User: The target is a Comamonadaceae protein containing a peptidase S24/S26A/S26B/S26C domain, and the binder is a nanobody, numbered sequentially along its chain.

Target sequence: MVMIPTTVPVNRYTFALRVQGDSMEPRFTEGMLLIVEPELDPQPGDYVIVKNGSEETTFKQLIKDGADWYLKPLNPRYPIRALGKDTIVGVVRGVTEQFR

Starting binder: QVKLQESGGGLVQPGGSLRLSCASSVPTSSLIFMGWYRQAPGKQRELVAGIVLLGETVYADSVKGRFTISRDDAKNTVFLQMNSLTTEDTAVYYCNALGRIGVRKQEYWGQGTQVTVSS

The predicted pose of the binder on its target:
């Protein structure tokens, strides 16, 4: 069971995910736990969890440009991509570190 | 048109078991959350169990240890295994799902299936 800090709002669908890889560096590093809220409607600038057609789960920043939505990785080595048909699983509301 | 179709309800004696199924007309791999709510006569509808797309589950305290939710994306179905049933579990059980089109959430409900626990 993953403990969720009491200062982050918790709803019936709130869950935690562990960061894997380096696409969210330097802000979020491998091993961090992300608190995800599926029921919250995403807004421009939110950090979101997305699932693509290949069943891959990624962490991105949601950007709006005009009427179009884009997914921006925080690590500039990775490209910005259109939201397309990817599914936004939820909005990231907080982060915590797992201590050994 | 998204449809959730429940099955598996019925009459069972205290201590018995039932397995509810909810079949989805869209791929369950595209649904963020699937779960079960129940409503007994004169009471508010309450969450019984839920499972998010990435596998984490949630249960009402009153059913922990007795009920198990699972999903089978190959069958586009979510299941609720209900064991050690008591008369307090008598209710209409509703399948519920949360999806998303673009940035807008979409919520879906089944018609409900009656579970009656009676000696």
């Amino acid at each position: 069971m993953v403990m969720i800090p009491t200062t982050v709002p918790v709803n019936r669908y709130t869950f935690a995910l562990r960061v894997q890889g380096d696409s969210m560096e330097p802000r979020f590093t491998e091993g961090m736990l992300l608190i995800v809220e599926p029921e919250l409607d995403p807004q421009p600038g939110d950090y979101v969890i997305v699932k693509n057609g290949s069943e891959e789960t990624t962490f991105k920043q949601l950007i709006k440009d005009g009427a179009d939505w884009y997914l921006k990785p925080l690590n500039p080595r990775y490209p910005i991509r259109a939201l397309g048909k990817d599914t936004i699983v939820g909005v990231v509301r907080g982060v915590t570190e797992q201590f050994r | 048109q998204v449809k959730l179709q429940e099955s598996g309800g019925g009459l069972v004696q205290p201590g018995g078991s039932l397995r509810l199924s909810c079949a989805s007309s869209v791929p369950t791999s595209s649904l963020i959350f699937m779960g079960w709510y129940r409503q007994a006569p004169g009471k508010q509808r309450e969450l019984v169990a839920g499972i998010v797309l990435l596998g984490e589950t949630v249960y009402a305290d009153s059913v922990k240890g007795r009920f198990t939710i699972s999903r089978d994306d190959a069958k586009n179905t979510v299941f609720l295994q209900m064991n050690s049933l008591t008369t307090e579990d008598t209710a209409v059980y509703y399948c519920n799902a949360l999806g998303r089109i673009g940035v807008r959430k979409q919520e879906y409900w089944g018609q409900g299936t009656q579970v009656t626990v009676s000696s």

What is the site like?

Reply: It combines strand residues, including F15, K51, W69, I88 and V89, with loop residues such as R12, Y13 and P38 through P42. Aromatic and aliphatic surfaces thus lie alongside charged groups. Every structure and outcome here is computed, and none is measured.

User: Binder G102, in CDR3, only grazes target L83 and I88. What would you anticipate from G102I?

Reply: Essentially no change in predicted binding. I102 rests against target W69, but binder R71 also ends up near the like-charged target K51, which may offset the gain. The starting design remains the baseline.

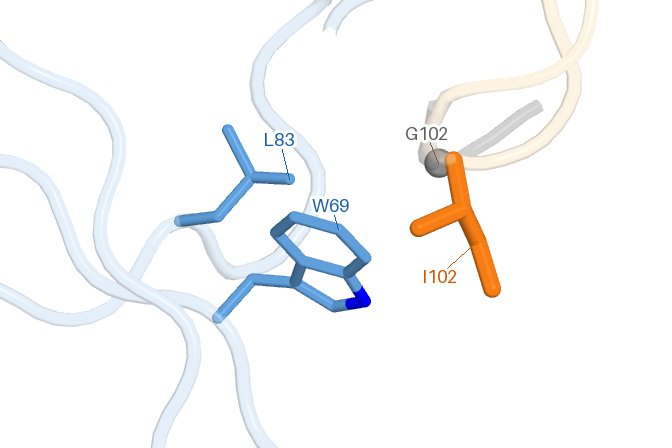
G102I near target W69 and L83, with the old side chain gray, the new one orange and target residues blue. Dashes in these pictures mark polar contacts in a single prediction; some don't hold up in repeat predictions, and the text doesn't count them.

User: Does G102I together with Q106G weaken the interaction? Binder Q106, also in CDR3, has no steady target contact.

Reply: Yes, it is predicted to weaken greatly, and the pose becomes too uncertain to read contacts from. Since G102I alone is neutral, the added glycine seems responsible in this background, perhaps by loosening the loop.

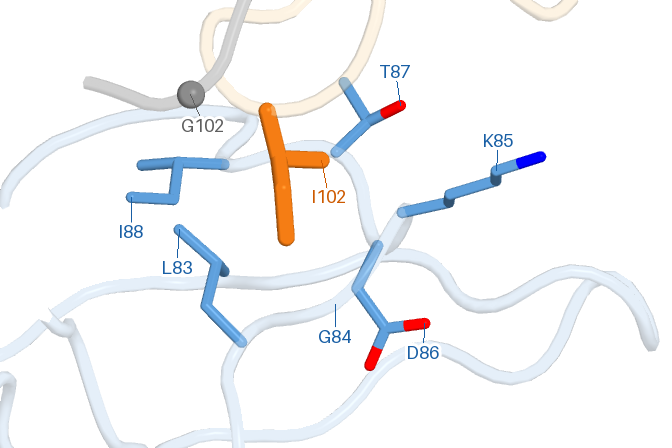
G102I, laid onto the earlier design's pose, near target L83 through I88.

User: Would a design with S30L, G102N and V103N beat the baseline? Binder S30 in CDR1 brushes target T87, G102 makes its faint contacts, and V103 lies against target P42 and W69.

Reply: Probably not; it is predicted to fall short, with no reliable pose. Two polar asparagines may suit that hydrophobic patch poorly, but the three edits can't be separated.

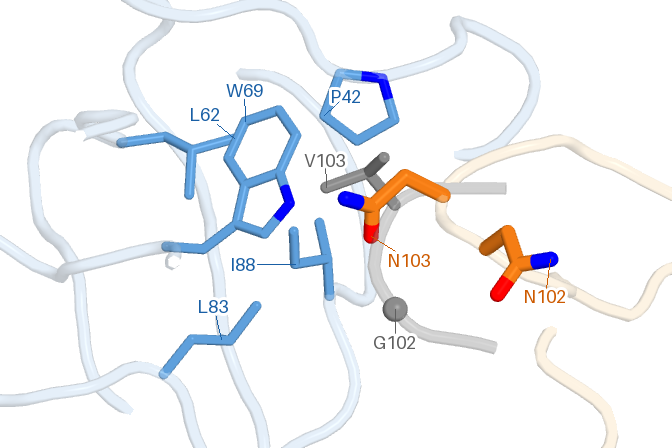
V103N and G102N near target P42, L62, W69, L83 and I88.

User: Assess whether F33A with E56Q damages binding. Binder F33 in CDR1 touches target Y13, and E56 in CDR2 touches target F15.

Reply: It doesn't; predicted binding improves, and this becomes the baseline. A33 and Q56 keep those partners, binder V52 reaches Y13, and binder R100 adds a hydrogen bond to the target's L40 backbone. Less bulk may let Y13 settle closer, and a neutral amide may suit F15 better than a charge, though neither edit is isolated.

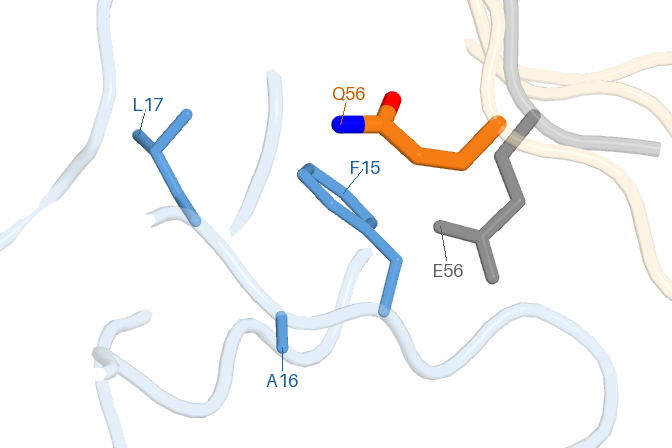
E56Q near target F15, A16 and L17.

User: Binder M34, in CDR1, skims target Y13. How would M34E fare?

Reply: Likely on par with the baseline in predicted binding. E34 is just as marginal a contact, which probably explains the tolerance. Binder framework residue Y37 stops packing against target R12, at no evident cost.

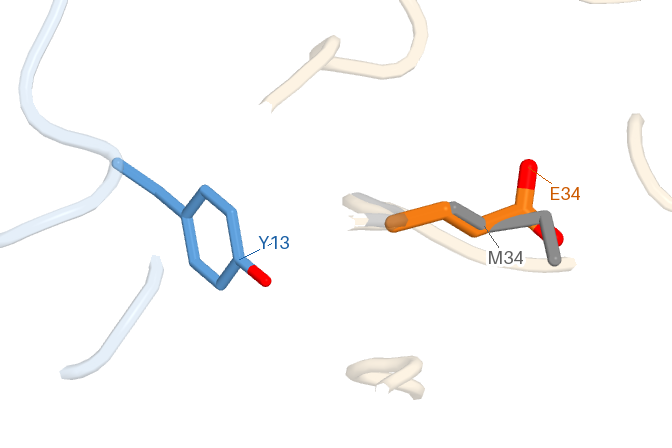
M34E near target Y13.

User: What would you expect from I32Y, L54M and R104E? Binder I32 in CDR1 meets target P38, L54 in CDR2 covers target F15, T57 and V89, and R104 in CDR3 forms a salt bridge with target D41.

Reply: Essentially no predicted change. Y32 touches P38 and V89, and M54 keeps all three partners. E104 disengages, and binder R100 also loses its salt bridge to D41. Either those bridges are dispensable or the new packing compensates.

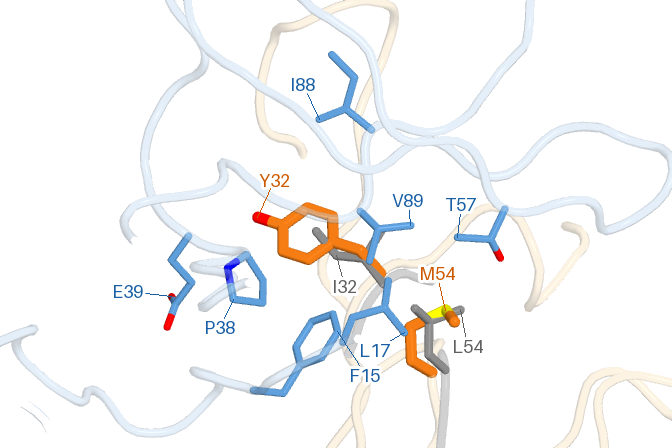
L54M and I32Y near target F15, L17, P38, E39, T57, I88 and V89.

User: Binder L98, in CDR3, sits against target P38 and E39. Does L98N weaken the interaction?

Reply: No, the modelled interaction is essentially unaffected. N98 only brushes target R12, Y13 and E39, so the leucine's packing apparently contributes little.

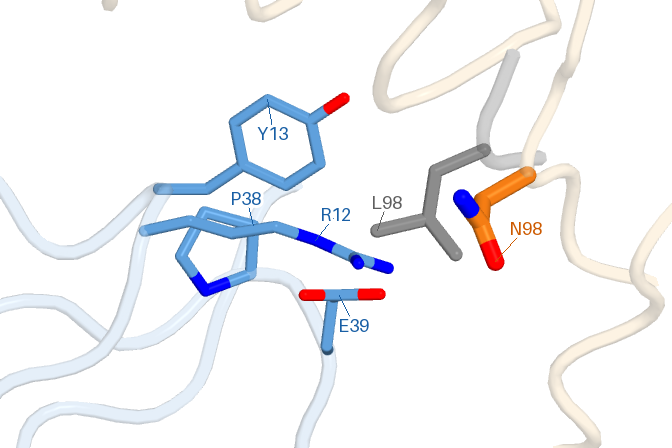
L98N near target R12, Y13, P38 and E39.

User: Would I51T with R100Y beat the baseline? Binder I51 in CDR2 grazes target Y13. R100 in CDR3 hydrogen-bonds to the target backbone at P38, L40 and I88, pairs with D41 and leans on I88.

Reply: Probably not; it is expected to fall short. T51 stays peripheral. Y100 keeps the P38 and L40 bonds and touches P42 and I88, but loses the I88 bond and the salt bridge. Arginine's charge and multiple donors plausibly fit this spot better, although I51T could contribute.

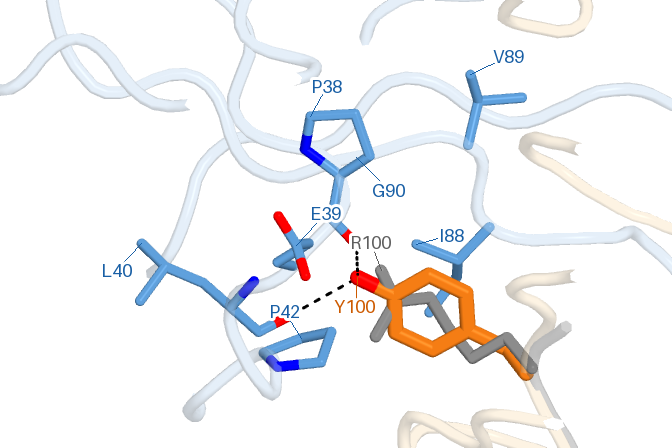
R100Y near target P38, E39, L40, P42, I88, V89 and G90.

User: Assess whether L53G with V103Q damages binding. Binder L53 in CDR2 rests on target K51, and V103 on target P42 and W69.

Reply: It doesn't; predicted binding is stable. The backbones of binder G53 and S29 hydrogen-bond to K51, perhaps replacing the lost packing. Q103 keeps both partners, suggesting that a polar side chain can serve if it is long enough.

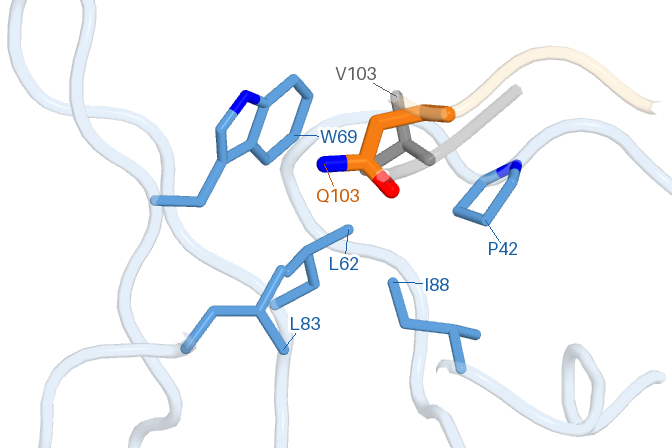
V103Q near target P42, L62, W69, L83 and I88.

User: How would I32T with L98F fare? Binder I32 contacts target P38, and L98 contacts P38 and E39.

Reply: Likely level with the baseline, by prediction. T32 hydrogen-bonds to the target's I88 backbone and touches V89, while F98 spans Y13, P38 and E39. However, binder R100 loses its hold on I88, and binder K105 its bond to D41, so gains and losses may cancel.

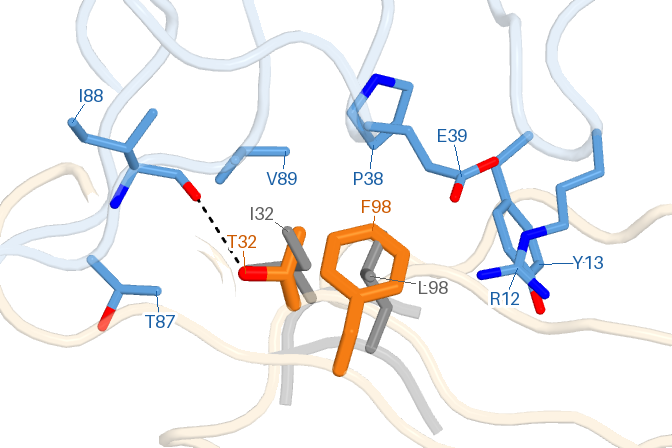
L98F and I32T near target R12, Y13, P38, E39, T87, I88 and V89.

User: What would you anticipate from G102I on the baseline carrying F33A and E56Q? Binder G102 still only grazes target L83 and I88.

Reply: A predicted improvement, making this the new baseline. I102 lies against target W69, probably giving the aromatic ring a useful hydrophobic partner. That same contact brings no gain in the starting design, so the benefit seems to depend on background.

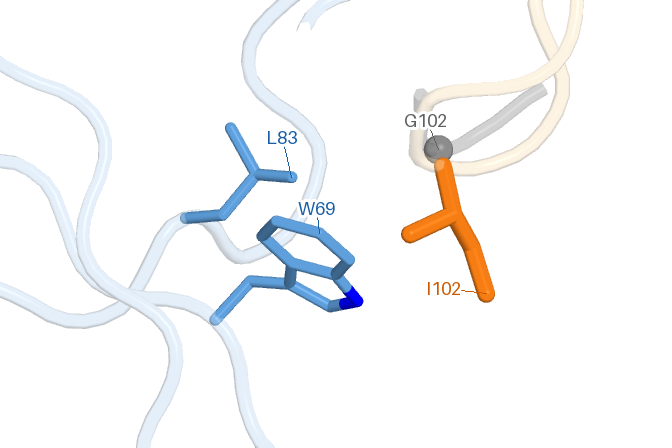
G102I near target W69 and L83.

User: Does S30E weaken the interaction? Binder S30 makes only glancing contact with target T87.

Reply: No, predicted binding is essentially unaffected. E30 stays at the fringe, where a charge seems to matter little. The binder's I32 contact with target V89 and R104 bridge to target D41 disappear without evident penalty.

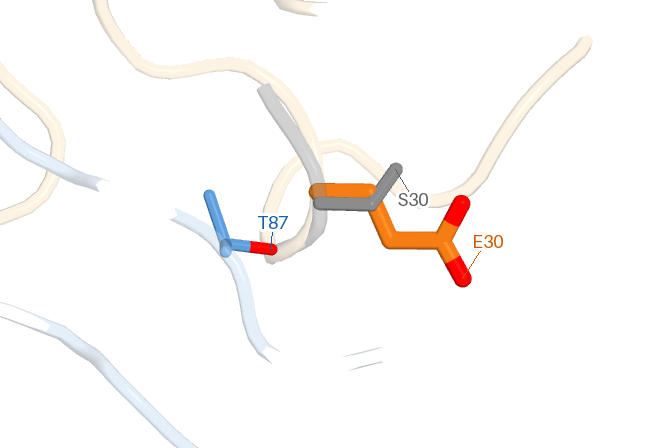
S30E near target T87.

User: Would L98P with V103G beat the baseline? Binder L98 now touches target E39, and V103 touches P42 and W69.

Reply: Probably not; it is predicted to fall far short. P98 meets Y13 and E39. G103 makes a backbone hydrogen bond to target D41 but gives up P42 and W69, and binder R100 loses its salt bridge. Lost packing could be responsible, as could proline and glycine reshaping CDR3.

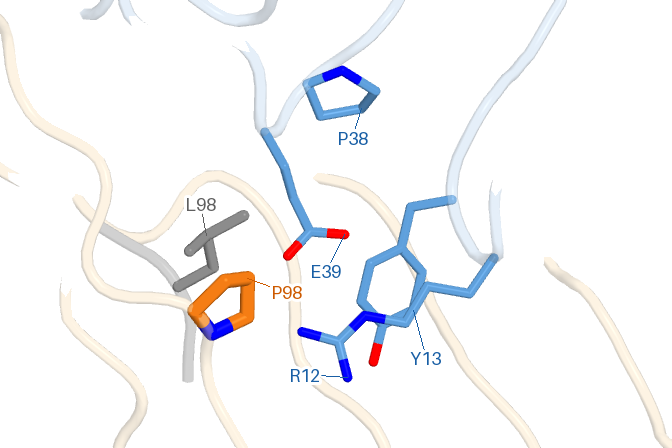
L98P near target R12, Y13, P38 and E39.

User: Assess whether S29Q with V52T damages binding. Binder S29 in CDR1 has no consistent contact, and V52 in CDR2 nestles against target Y13 and F15.

Reply: It doesn't; computed binding holds steady. Q29 just reaches target E55, and T52 keeps Y13 while losing F15. Threonine's valine-like shape probably preserves enough of the fit.

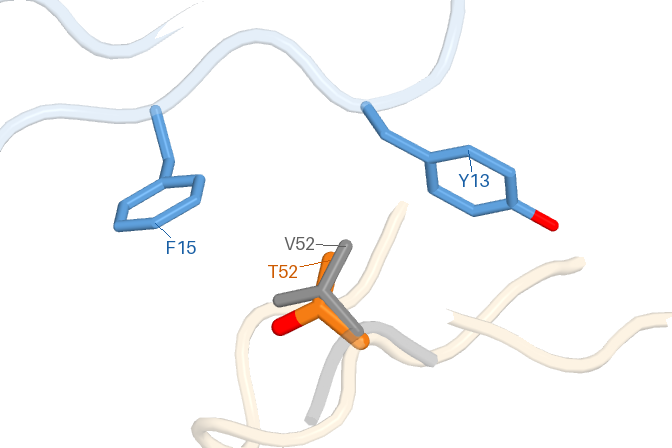
V52T near target Y13 and F15.

User: How would G50I with N96K fare? Binder G50 in CDR2 skims target Y13, and N96 in CDR3 skims R12 and Y13.

Reply: Likely worse than the baseline in predicted binding. I50 presses against R12 and Y13. K96 hydrogen-bonds to Y13 but brings a positive charge near R12, and binder V52 and V58 lose Y13. Repulsion, crowding or both may be the cause.

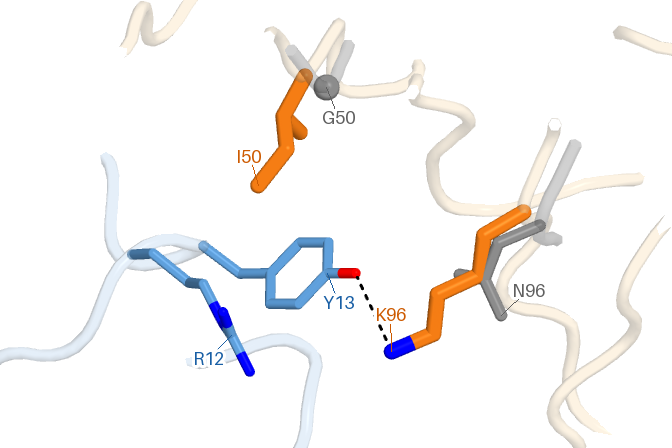
N96K and G50I near target R12 and Y13.

User: What would you expect from N96T, G99E and Q106G, all in CDR3? Binder N96 lightly contacts target R12 and Y13, while G99 and Q106 have no steady partners.

Reply: A predicted improvement, so all three edits are kept. T96 only brushes Y13, and E99 and G106 remain unengaged. Binder L98 gains Y13, and K105 trades its salt bridge with target E39 for a hydrogen bond to that residue's backbone. These contacts don't clearly explain the gain, which may reflect loop shape. Q106G evidently isn't harmful in every background.

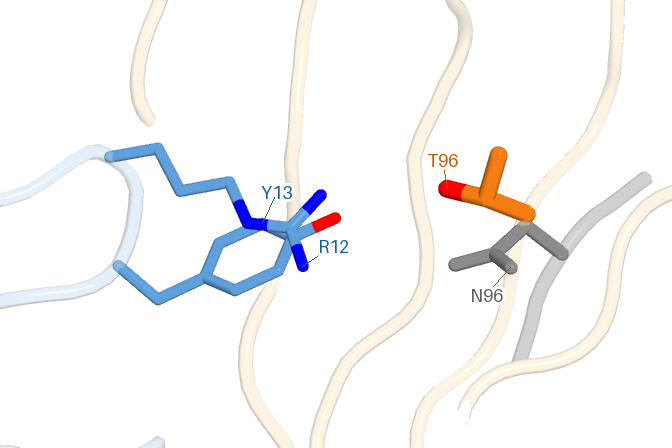
N96T near target R12 and Y13.

User: Which design is best overall?

Reply: That last one, carrying F33A, E56Q, N96T, G99E, G102I and Q106G. It is predicted to bind far better than the start, with a confidently modelled interface.

Final binder: QVKLQESGGGLVQPGGSLRLSCASSVPTSSLIAMGWYRQAPGKQRELVAGIVLLGQTVYADSVKGRFTISRDDAKNTVFLQMNSLTTEDTAVYYCTALERIIVRKGEYWGQGTQVTVSS

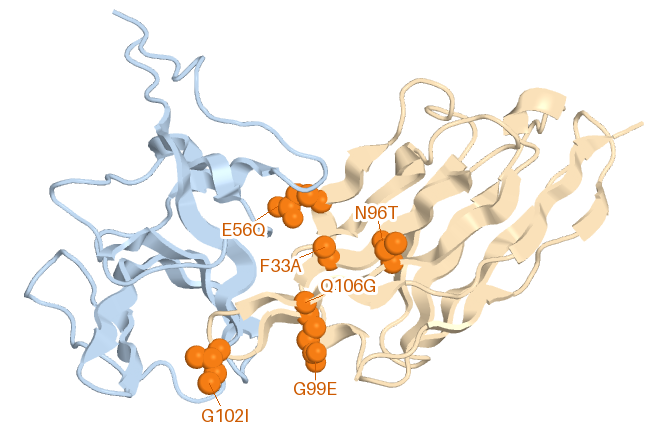
The final complex, with the target pale blue, the binder pale orange and side chains that differ from the start as orange spheres.

User: What does this target want from a binder?

Reply: The predictions favor a CDR3 that grips the target's P38 to P42 loop. Binder R100 bonds to the backbone there and pairs with D41, while K105 holds E39 and D41. Beside it, they favor hydrophobic I102 against target W69, and a side chain at binder 103 that covers P42 and W69, such as valine or glutamine.

Around target Y13 and F15, they favor small A33 together with neutral Q56, valine or threonine at binder 52, and leucine or methionine at 54. Target R12 is met by hydrogen-bonding binder Y37 and acidic E107, neither of which is varied. Binder positions 30, 32, 34 and 98 accept some variety.

The things to avoid come from combined edits, so each is tentative: replacing R100, putting lysine at 96 with bulk at 50, placing asparagines at 102 and 103, and pairing proline at 98 with glycine at 103. Glycine at 106 calls for caution, since its predicted effect appears to depend on the rest of the binder.